# Mutating a minibinder against a sigma-70 family RNA polymerase sigma factor

Target sequence: MTDRNPRSAEPPPRPGEPADLPPDVPVEFAAFCELHRPRYLSYARVWLPERAEAAAAVQQAFAEIAVHWRELLGSSNPTAHAWQILRGTVAERTRHPVPAAPDRHPADDDLAILHYVVGLAAPEIADVIGTDTASVAGRLRRTMLREASGW

Starting binder: MSFLRSILKLFLTNLARSSENGVEALEEYYEKLMSNPYKNPDFKKILKEVFEEVMKEYKKEKKKDKKKKKKKKKKK

This is the structural model for those sequences.
Amino acid sequence: MTDRNPRSAEPPPRPGEPADLPPDVPVEFAAFCELHRPRYLSYARVWLPERAEAAAAVQQAFAEIAVHWRELLGSSNPTAHAWQILRGTVAERTRHPVPAAPDRHPADDDLAILHYVVGLAAPEIADVIGTDTASVAGRLRRTMLREASGW
Amino acid sequence: MSFLRSILKLFLTNLARSSENGVEALEEYYEKLMSNPYKNPDFKKILKEVFEEVMKEYKKEKKKDKKKKKKKKKKK
Repeated sequence: MTDRNPRSAEPPPRPGEPADLPPDVPVEFAAFCELHRPRYLSYARVWLPERAEAAAAVQQAFAEIAVHWRELLGSSNPTAHAWQILRGTVAERTRHPVPAAPDRHPADDDLAILHYVVGLAAPEIADVIGTDTASVAGRLRRTMLREASGW
Repeated sequence: MSFLRSILKLFLTNLARSSENGVEALEEYYEKLMSNPYKNPDFKKILKEVFEEVMKEYKKEKKKDKKKKKKKKKKK
């Protein structure tokens, strides 16, 4: 352990570098980021007016996920926890909130965004937010019925 | 009006402004979603209405920016 290869210091430490991410992240985290980055970015771009702001929000969310990565892996649903971190980061940075309605749930809004605006199919959405396809499909059907009927 | 209409208007407005050619970007997005046979017809109606609104506003905004550039050039 001590002399094996401190990979976290393998590229010589850049003293005083203001790092936003832990210097030695597991390969599994890198794979998670690569998998989710396009869909997280597409979601963030719906809310944030500039490409650079959306990219920064996703990068900030990944930095937060990285800090808690081991704890996240020990949870019952790491993907859902990671998604909530992204949602929270985007919400903090959003300047033009959509008006709240008494009968709306933020989770239903996200499904509608991912499906209708971003263009993801229900199985893809389930993979992004950490749930099952049947749940997504049922929620999307109910959401569009409300939009169409004007309830 | 719906949440979906509001979000579409925000997204399409940002898409046009962040693109080198906003008209082409809007048309490409619109055609991609409208050509998908699995998209809900009620959604396609909303998308069409918002697309037309945003396109009109974007073209008007582009004319205004063109006039501003001409005025700045003239004052040089």

All structures and binding changes described here were computed, not measured in the lab.

## Variant 1

The Ile7→Phe, Asp42→Val variant was predicted to bind far worse than the starting binder, the initial template. Ile7, in the binder's first helix, had packed against target Trp47 and Ile113, while Asp42, in the third, only grazed target Met144 and Ala148. The variant had no reliable placement, so neither mutation could be singled out.

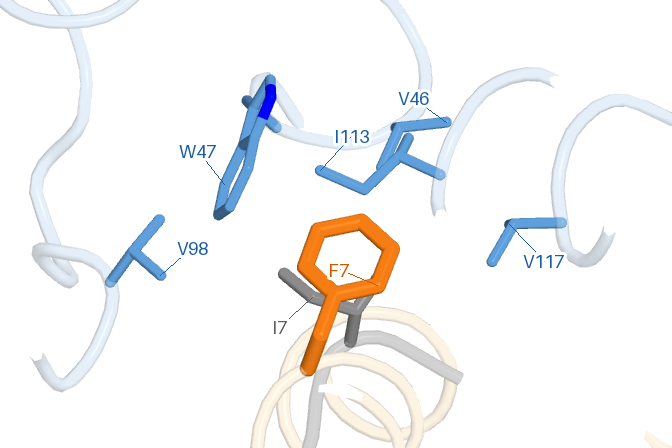
Ile7→Phe beside target Trp47 and Ile113, with the old side chain gray, the new one orange and target residues blue. These views use one predicted model apiece and draw its polar contacts as dashes; only those that persist from model to model count as bonds in the text.

## Variant 2

With Phe11→Trp and Asn40→Ser, binding was expected to decrease. Binder Phe11 had rested on target Val46 and Val117, and loop residue Asn40 had brushed target Tyr116 and Met144. The larger indole may have fitted the valines poorly, but the complex was too uncertain to tell.

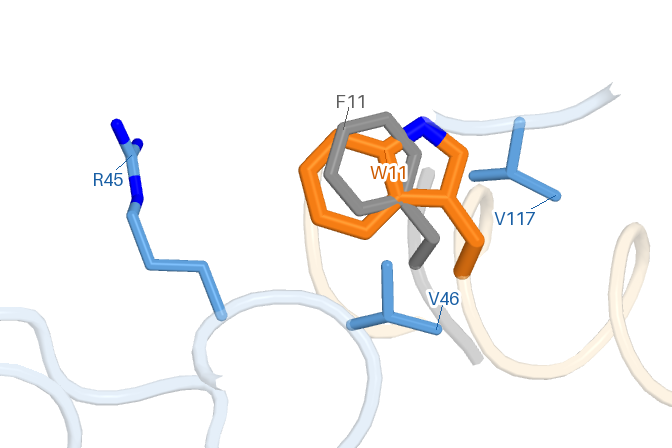
Phe11→Trp beside target Arg45, Val46 and Val117.

## Variant 3

Once the binder acquired Asn14→Lys and Asn40→Tyr, the modelled complex was about as stable as before. Lys14 kept the packing on target Pro49, and Tyr40 settled against target Tyr116 and Met144. Binder Tyr38 and Phe11 also gained packing, but Ser18 lost its hydrogen bond to target Arg45. The template stayed.

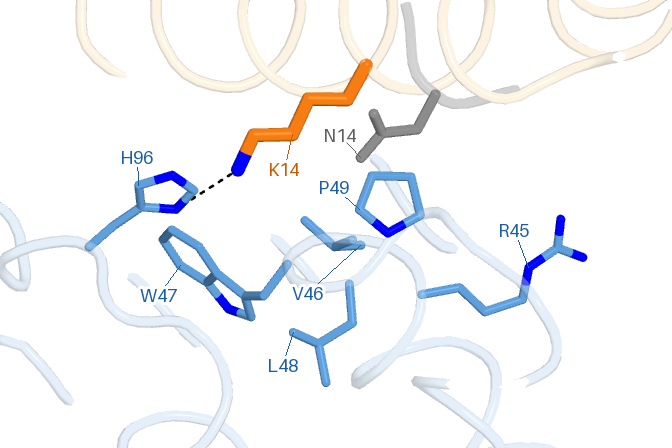
Asn14→Lys near target Pro49.

## Variant 4

The Ile7→Gln, Leu33→Thr variant was predicted to bind far worse and had no dependable binding position. Glutamine put a polar amide where isoleucine had met hydrophobic target Trp47 and Ile113, a plausible cost. However, threonine also shortened the binder's second-helix Leu33, which had grazed target Tyr116 and Val117.

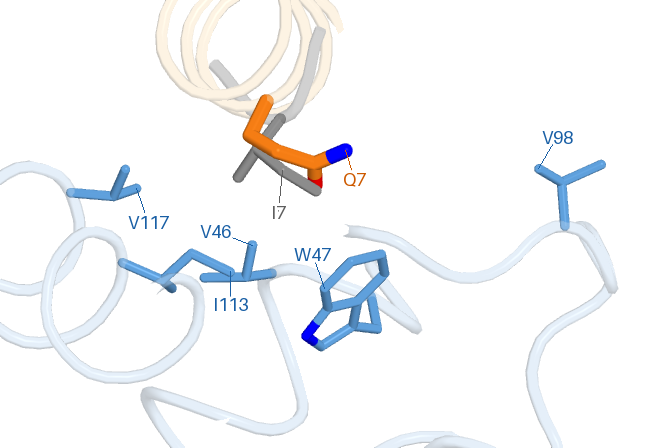
Ile7→Gln beside target Trp47 and Ile113.

## Variant 5

With Phe3→Leu and Leu8→Pro, expected binding fell sharply. Binder Phe3 had packed on target Trp47, Arg104, Asp109 and Ile113, and Leu8 on target Val117. No clear pose emerged. Either losing the aromatic ring or disrupting the first helix with proline could have been responsible.

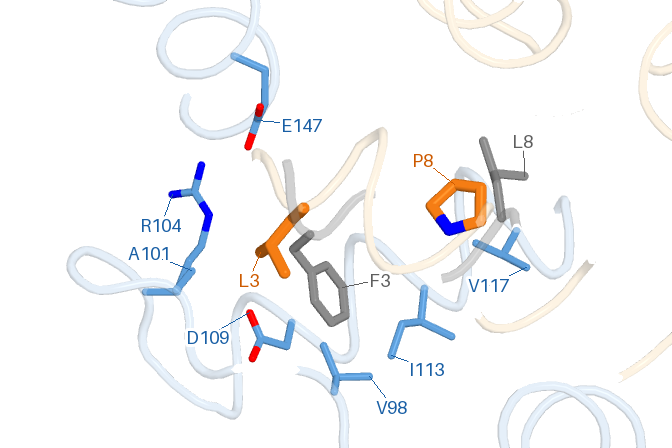
Phe3→Leu and Leu8→Pro near target Arg104, Asp109, Ile113 and Val117.

## Variant 6

Leu4→Met and Ser18→Asp made the predicted complex less stable. In the binder's first helix, Leu4 had lain against target Tyr116 and Glu147, and Ser18 had hydrogen-bonded to target Arg45. Aspartate can pair with arginine, but the variant's placement was too doubtful to show any such bridge.

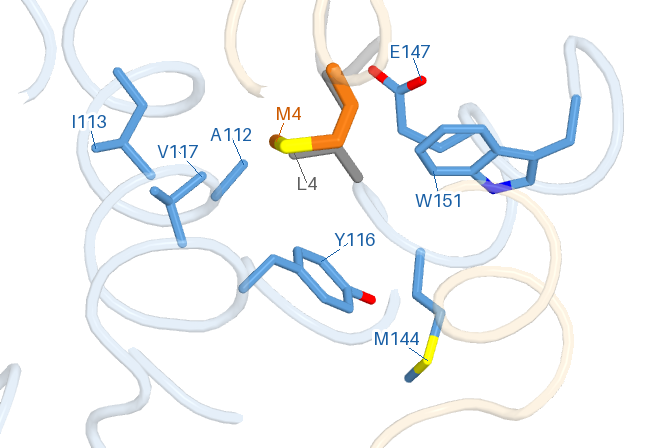
Leu4→Met near target Tyr116 and Glu147.

## Variant 7

The Ile7→Met, Tyr29→Phe variant was predicted to bind far worse, with no trustworthy pose. Methionine replaced a branched side chain with a flexible one at target Trp47 and Ile113. Phenylalanine removed the hydroxyl through which Tyr29, in the binder's second helix, had bonded to the backbone of target Val117. Either could have mattered.

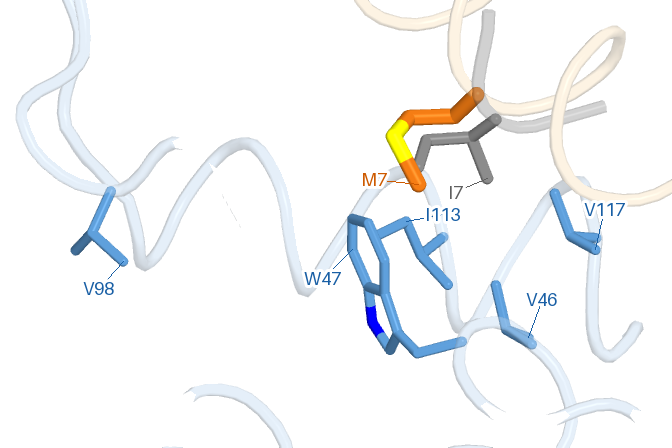
Ile7→Met beside target Trp47 and Ile113.

## Variant 8

With Leu33→Met and Phe43→Trp, binding was expected to increase greatly, and this variant became the template. Where Leu33 had only skimmed target Tyr116 and Val117, the longer Met33 packed on target Gly119. In the binder's third helix, Trp43 kept the packing on target Tyr116 and added a hydrogen bond to its backbone, which phenylalanine's ring cannot donate. Both plausibly helped.

The first helix's contacts shifted too. Binder Leu4 moved from target Tyr116 to Ala112, Phe11 gained target Arg45, and Leu8 left target Val117. The backbone of binder Met1 replaced Ser2 in bonding to target Glu147.

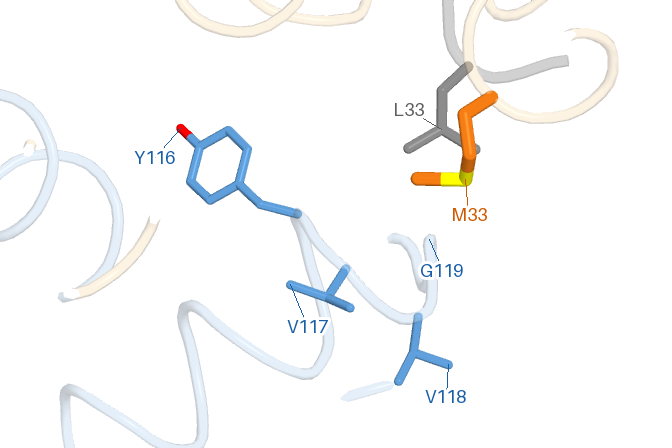
Leu33→Met near target Tyr116, Val117 and Gly119.

## Variant 9

Once the binder acquired Ser6→Glu and Lys39→Val, the modelled complex was more stable, and both were carried forward. Position 6, in the first helix, went from no steady contact to brushing target Pro99. Loop residue 39 lost its hydrogen bond to the backbone of target His115, but the backbone of binder Tyr38 now bonded to that residue. Binder Phe3 also gained target Pro99, and Leu4 regained target Tyr116. The benefit may have been indirect, since the new side chains made little contact.

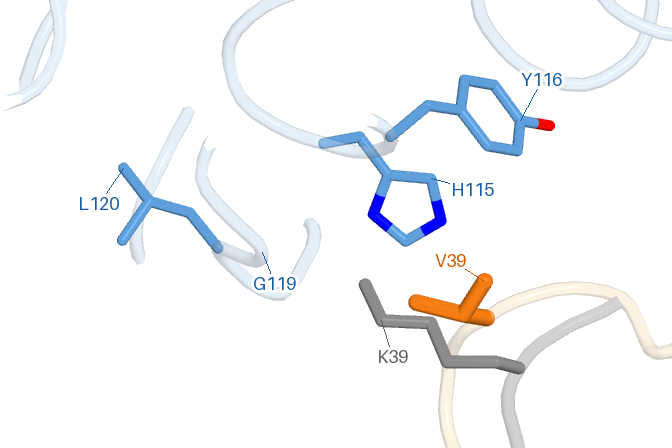
Lys39→Val near target His115.

## Variant 10

The Asn36→Lys, Asp42→Ile variant was predicted to bind about the same and was not kept. In the binder's loop, Lys36 preserved asparagine's hydrogen bond to the backbone of target Gly119 and added packing, while Ile42 lost a faint contact with target Trp151. Binder Tyr38 traded its hydrogen bond with target His115 for one with Gly119, and Phe3 left target Pro99. Gains and losses apparently balanced.

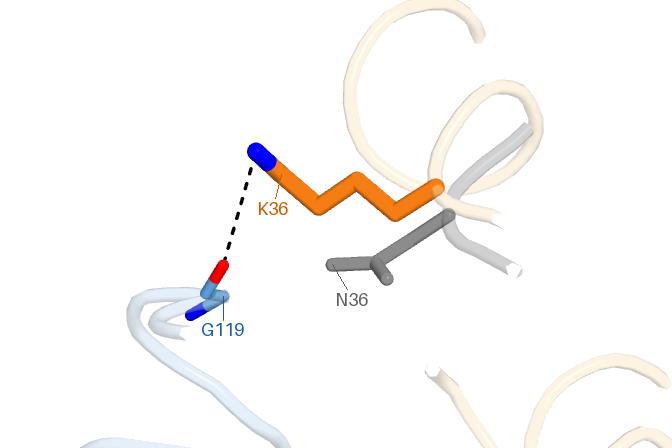
Asn36→Lys beside target Gly119.

## Variant 11

With Glu6→His and Tyr29→Phe, expected binding dropped far below the template's. His6 packed on target Pro99, while binder Phe3 lost that contact. Phe29 could not hydrogen-bond to the backbone of target Val117 and lost most of its packing there. Both variants carrying Tyr29→Phe fared far worse, which implicated the hydroxyl without isolating it.

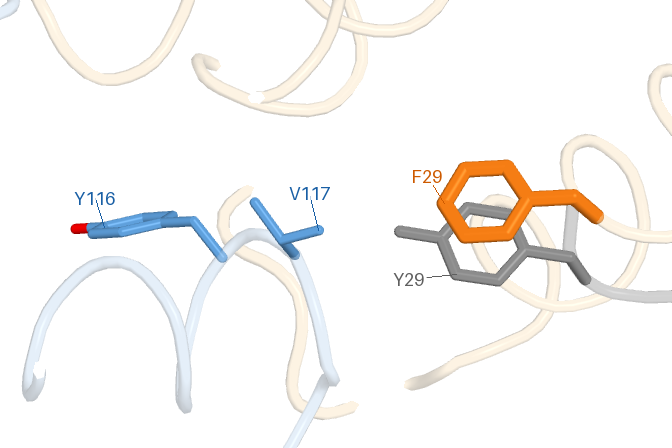
Tyr29→Phe near target Tyr116 and Val117.

## Variant 12

Phe11→His and Ser18→Thr left the predicted complex about as stable, and the template unchanged. His11 still covered target Val46 and Val117, though not Arg45. Thr18 packed on target Glu50, whereas serine had grazed Pro49. Together with variant 2, this hinted that binder position 11 accepted a small ring more readily than a large one.

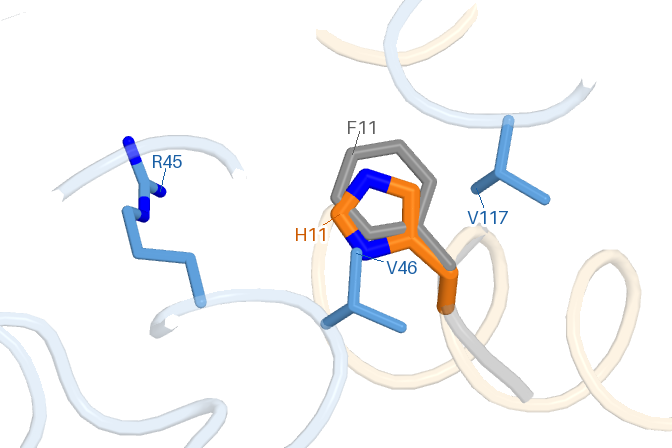
Phe11→His beside target Arg45, Val46 and Val117.

## Variant 13

The Phe3→Tyr, Met33→Leu variant was predicted to bind worse. Phe3 had packed on target Pro99, Asp109 and Ile113, but Tyr3 only brushed Trp47, Asp109 and Glu147, perhaps because its hydroxyl did not fit. Binder Ile7 lost target Ile113, and the restored Leu33 gave up firm packing on target Gly119. Both mutated sites thus loosened.

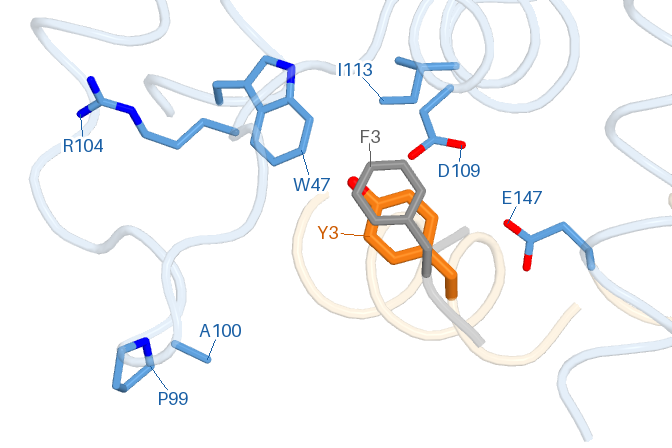
Phe3→Tyr near target Trp47, Pro99, Asp109 and Ile113.

## Variant 14

With Leu10→Arg and Ile46→Met, binding was expected to increase, and the pair entered the template. Neither old side chain had steady target contact in the previous template. From the first helix, the long Arg10 packed on target His96 and hydrogen-bonded to its backbone. From the third, Met46 reached target Trp151, an aromatic partner well suited to methionine. Binder Asn40 switched from target Met144 to Trp151, and Phe3 left target Pro99. The extra reach at both sites probably helped.

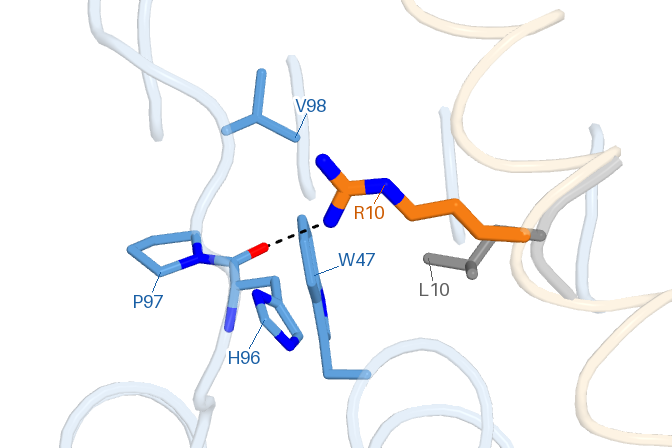
Leu10→Arg near target His96, Pro97 and Val98.

## Variant 15

Once the binder acquired Phe3→Asp and Ile7→Leu, the modelled complex was far less stable. Phe3 had packed on target Val98, Arg104, Asp109 and Ile113, whereas the small, charged Asp3 merely grazed Arg104. Leu7 kept target Trp47 and Ile113 and added Val46, so the missing ring seemed the likelier cause. Binder Arg10 also lost its bond to target His96, and Met1 replaced Ser2 at target Glu147.

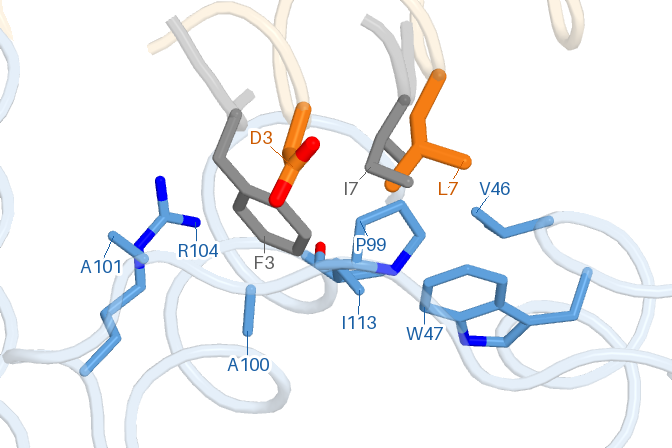
Phe3→Asp and Ile7→Leu near target Val46, Trp47, Arg104 and Ile113.

## Variant 16

The Ser2→Arg, Arg10→Ser variant was predicted to bind worse. Near the binder's N-terminus, Arg2 lost serine's hydrogen bond to target Glu147 and formed no steady salt bridge. Ser10 lost both packing and hydrogen bonding with target His96, probably being too short. Binder Phe3 also left target Val98, and Asn40 left target Trp151.

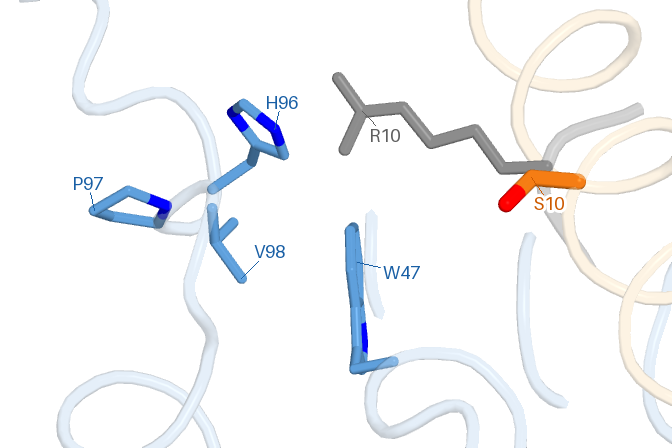
Arg10→Ser near target His96.

## The final design

Variant 14 was the best overall, carrying Ser6→Glu, Leu10→Arg, Leu33→Met, Lys39→Val, Phe43→Trp and Ile46→Met. It was predicted to bind far better than the starting binder, with a confidently modelled interface.

Final binder: MSFLREILKRFLTNLARSSENGVEALEEYYEKMMSNPYVNPDWKKMLKEVFEEVMKEYKKEKKKDKKKKKKKKKKK

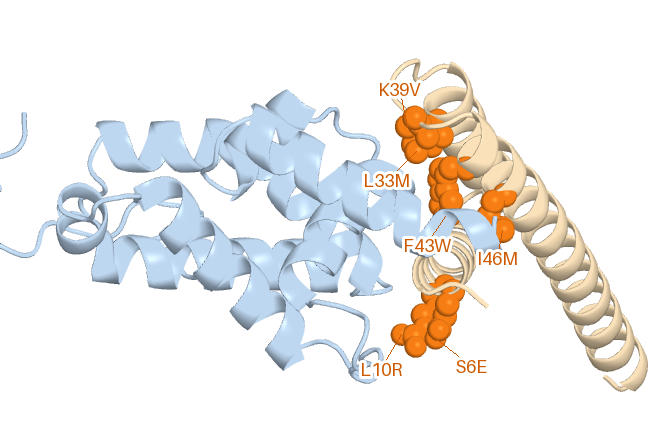
The final complex, with the target pale blue, the binder pale orange and the side chains that differ from the start as orange spheres.

## What this target wants

The predictions favored a hydrophobic face on the binder's first helix: Phe3 against target Val98, Arg104, Asp109 and Ile113, Leu4 against Ala112 and Tyr116, Ile7 against Trp47 and Ile113, and a modest ring at position 11 over Val46 and Val117.

They also favored side chains that hydrogen-bond to the target's backbone: binder Arg10 to His96, Tyr29 to Val117, Asn36 to Gly119 and Trp43 to Tyr116. Methionines at binder positions 33 and 46 supplied the reach to pack on target Gly119 and Trp151. Binder positions 14, 36 and 40 appeared more tolerant.

The predictions argued against replacing binder Phe3 or Ile7, removing the Tyr29 hydroxyl, shortening Arg10 or putting proline in the first helix. Because every variant carried two mutations, these preferences remained inferences about the individual positions.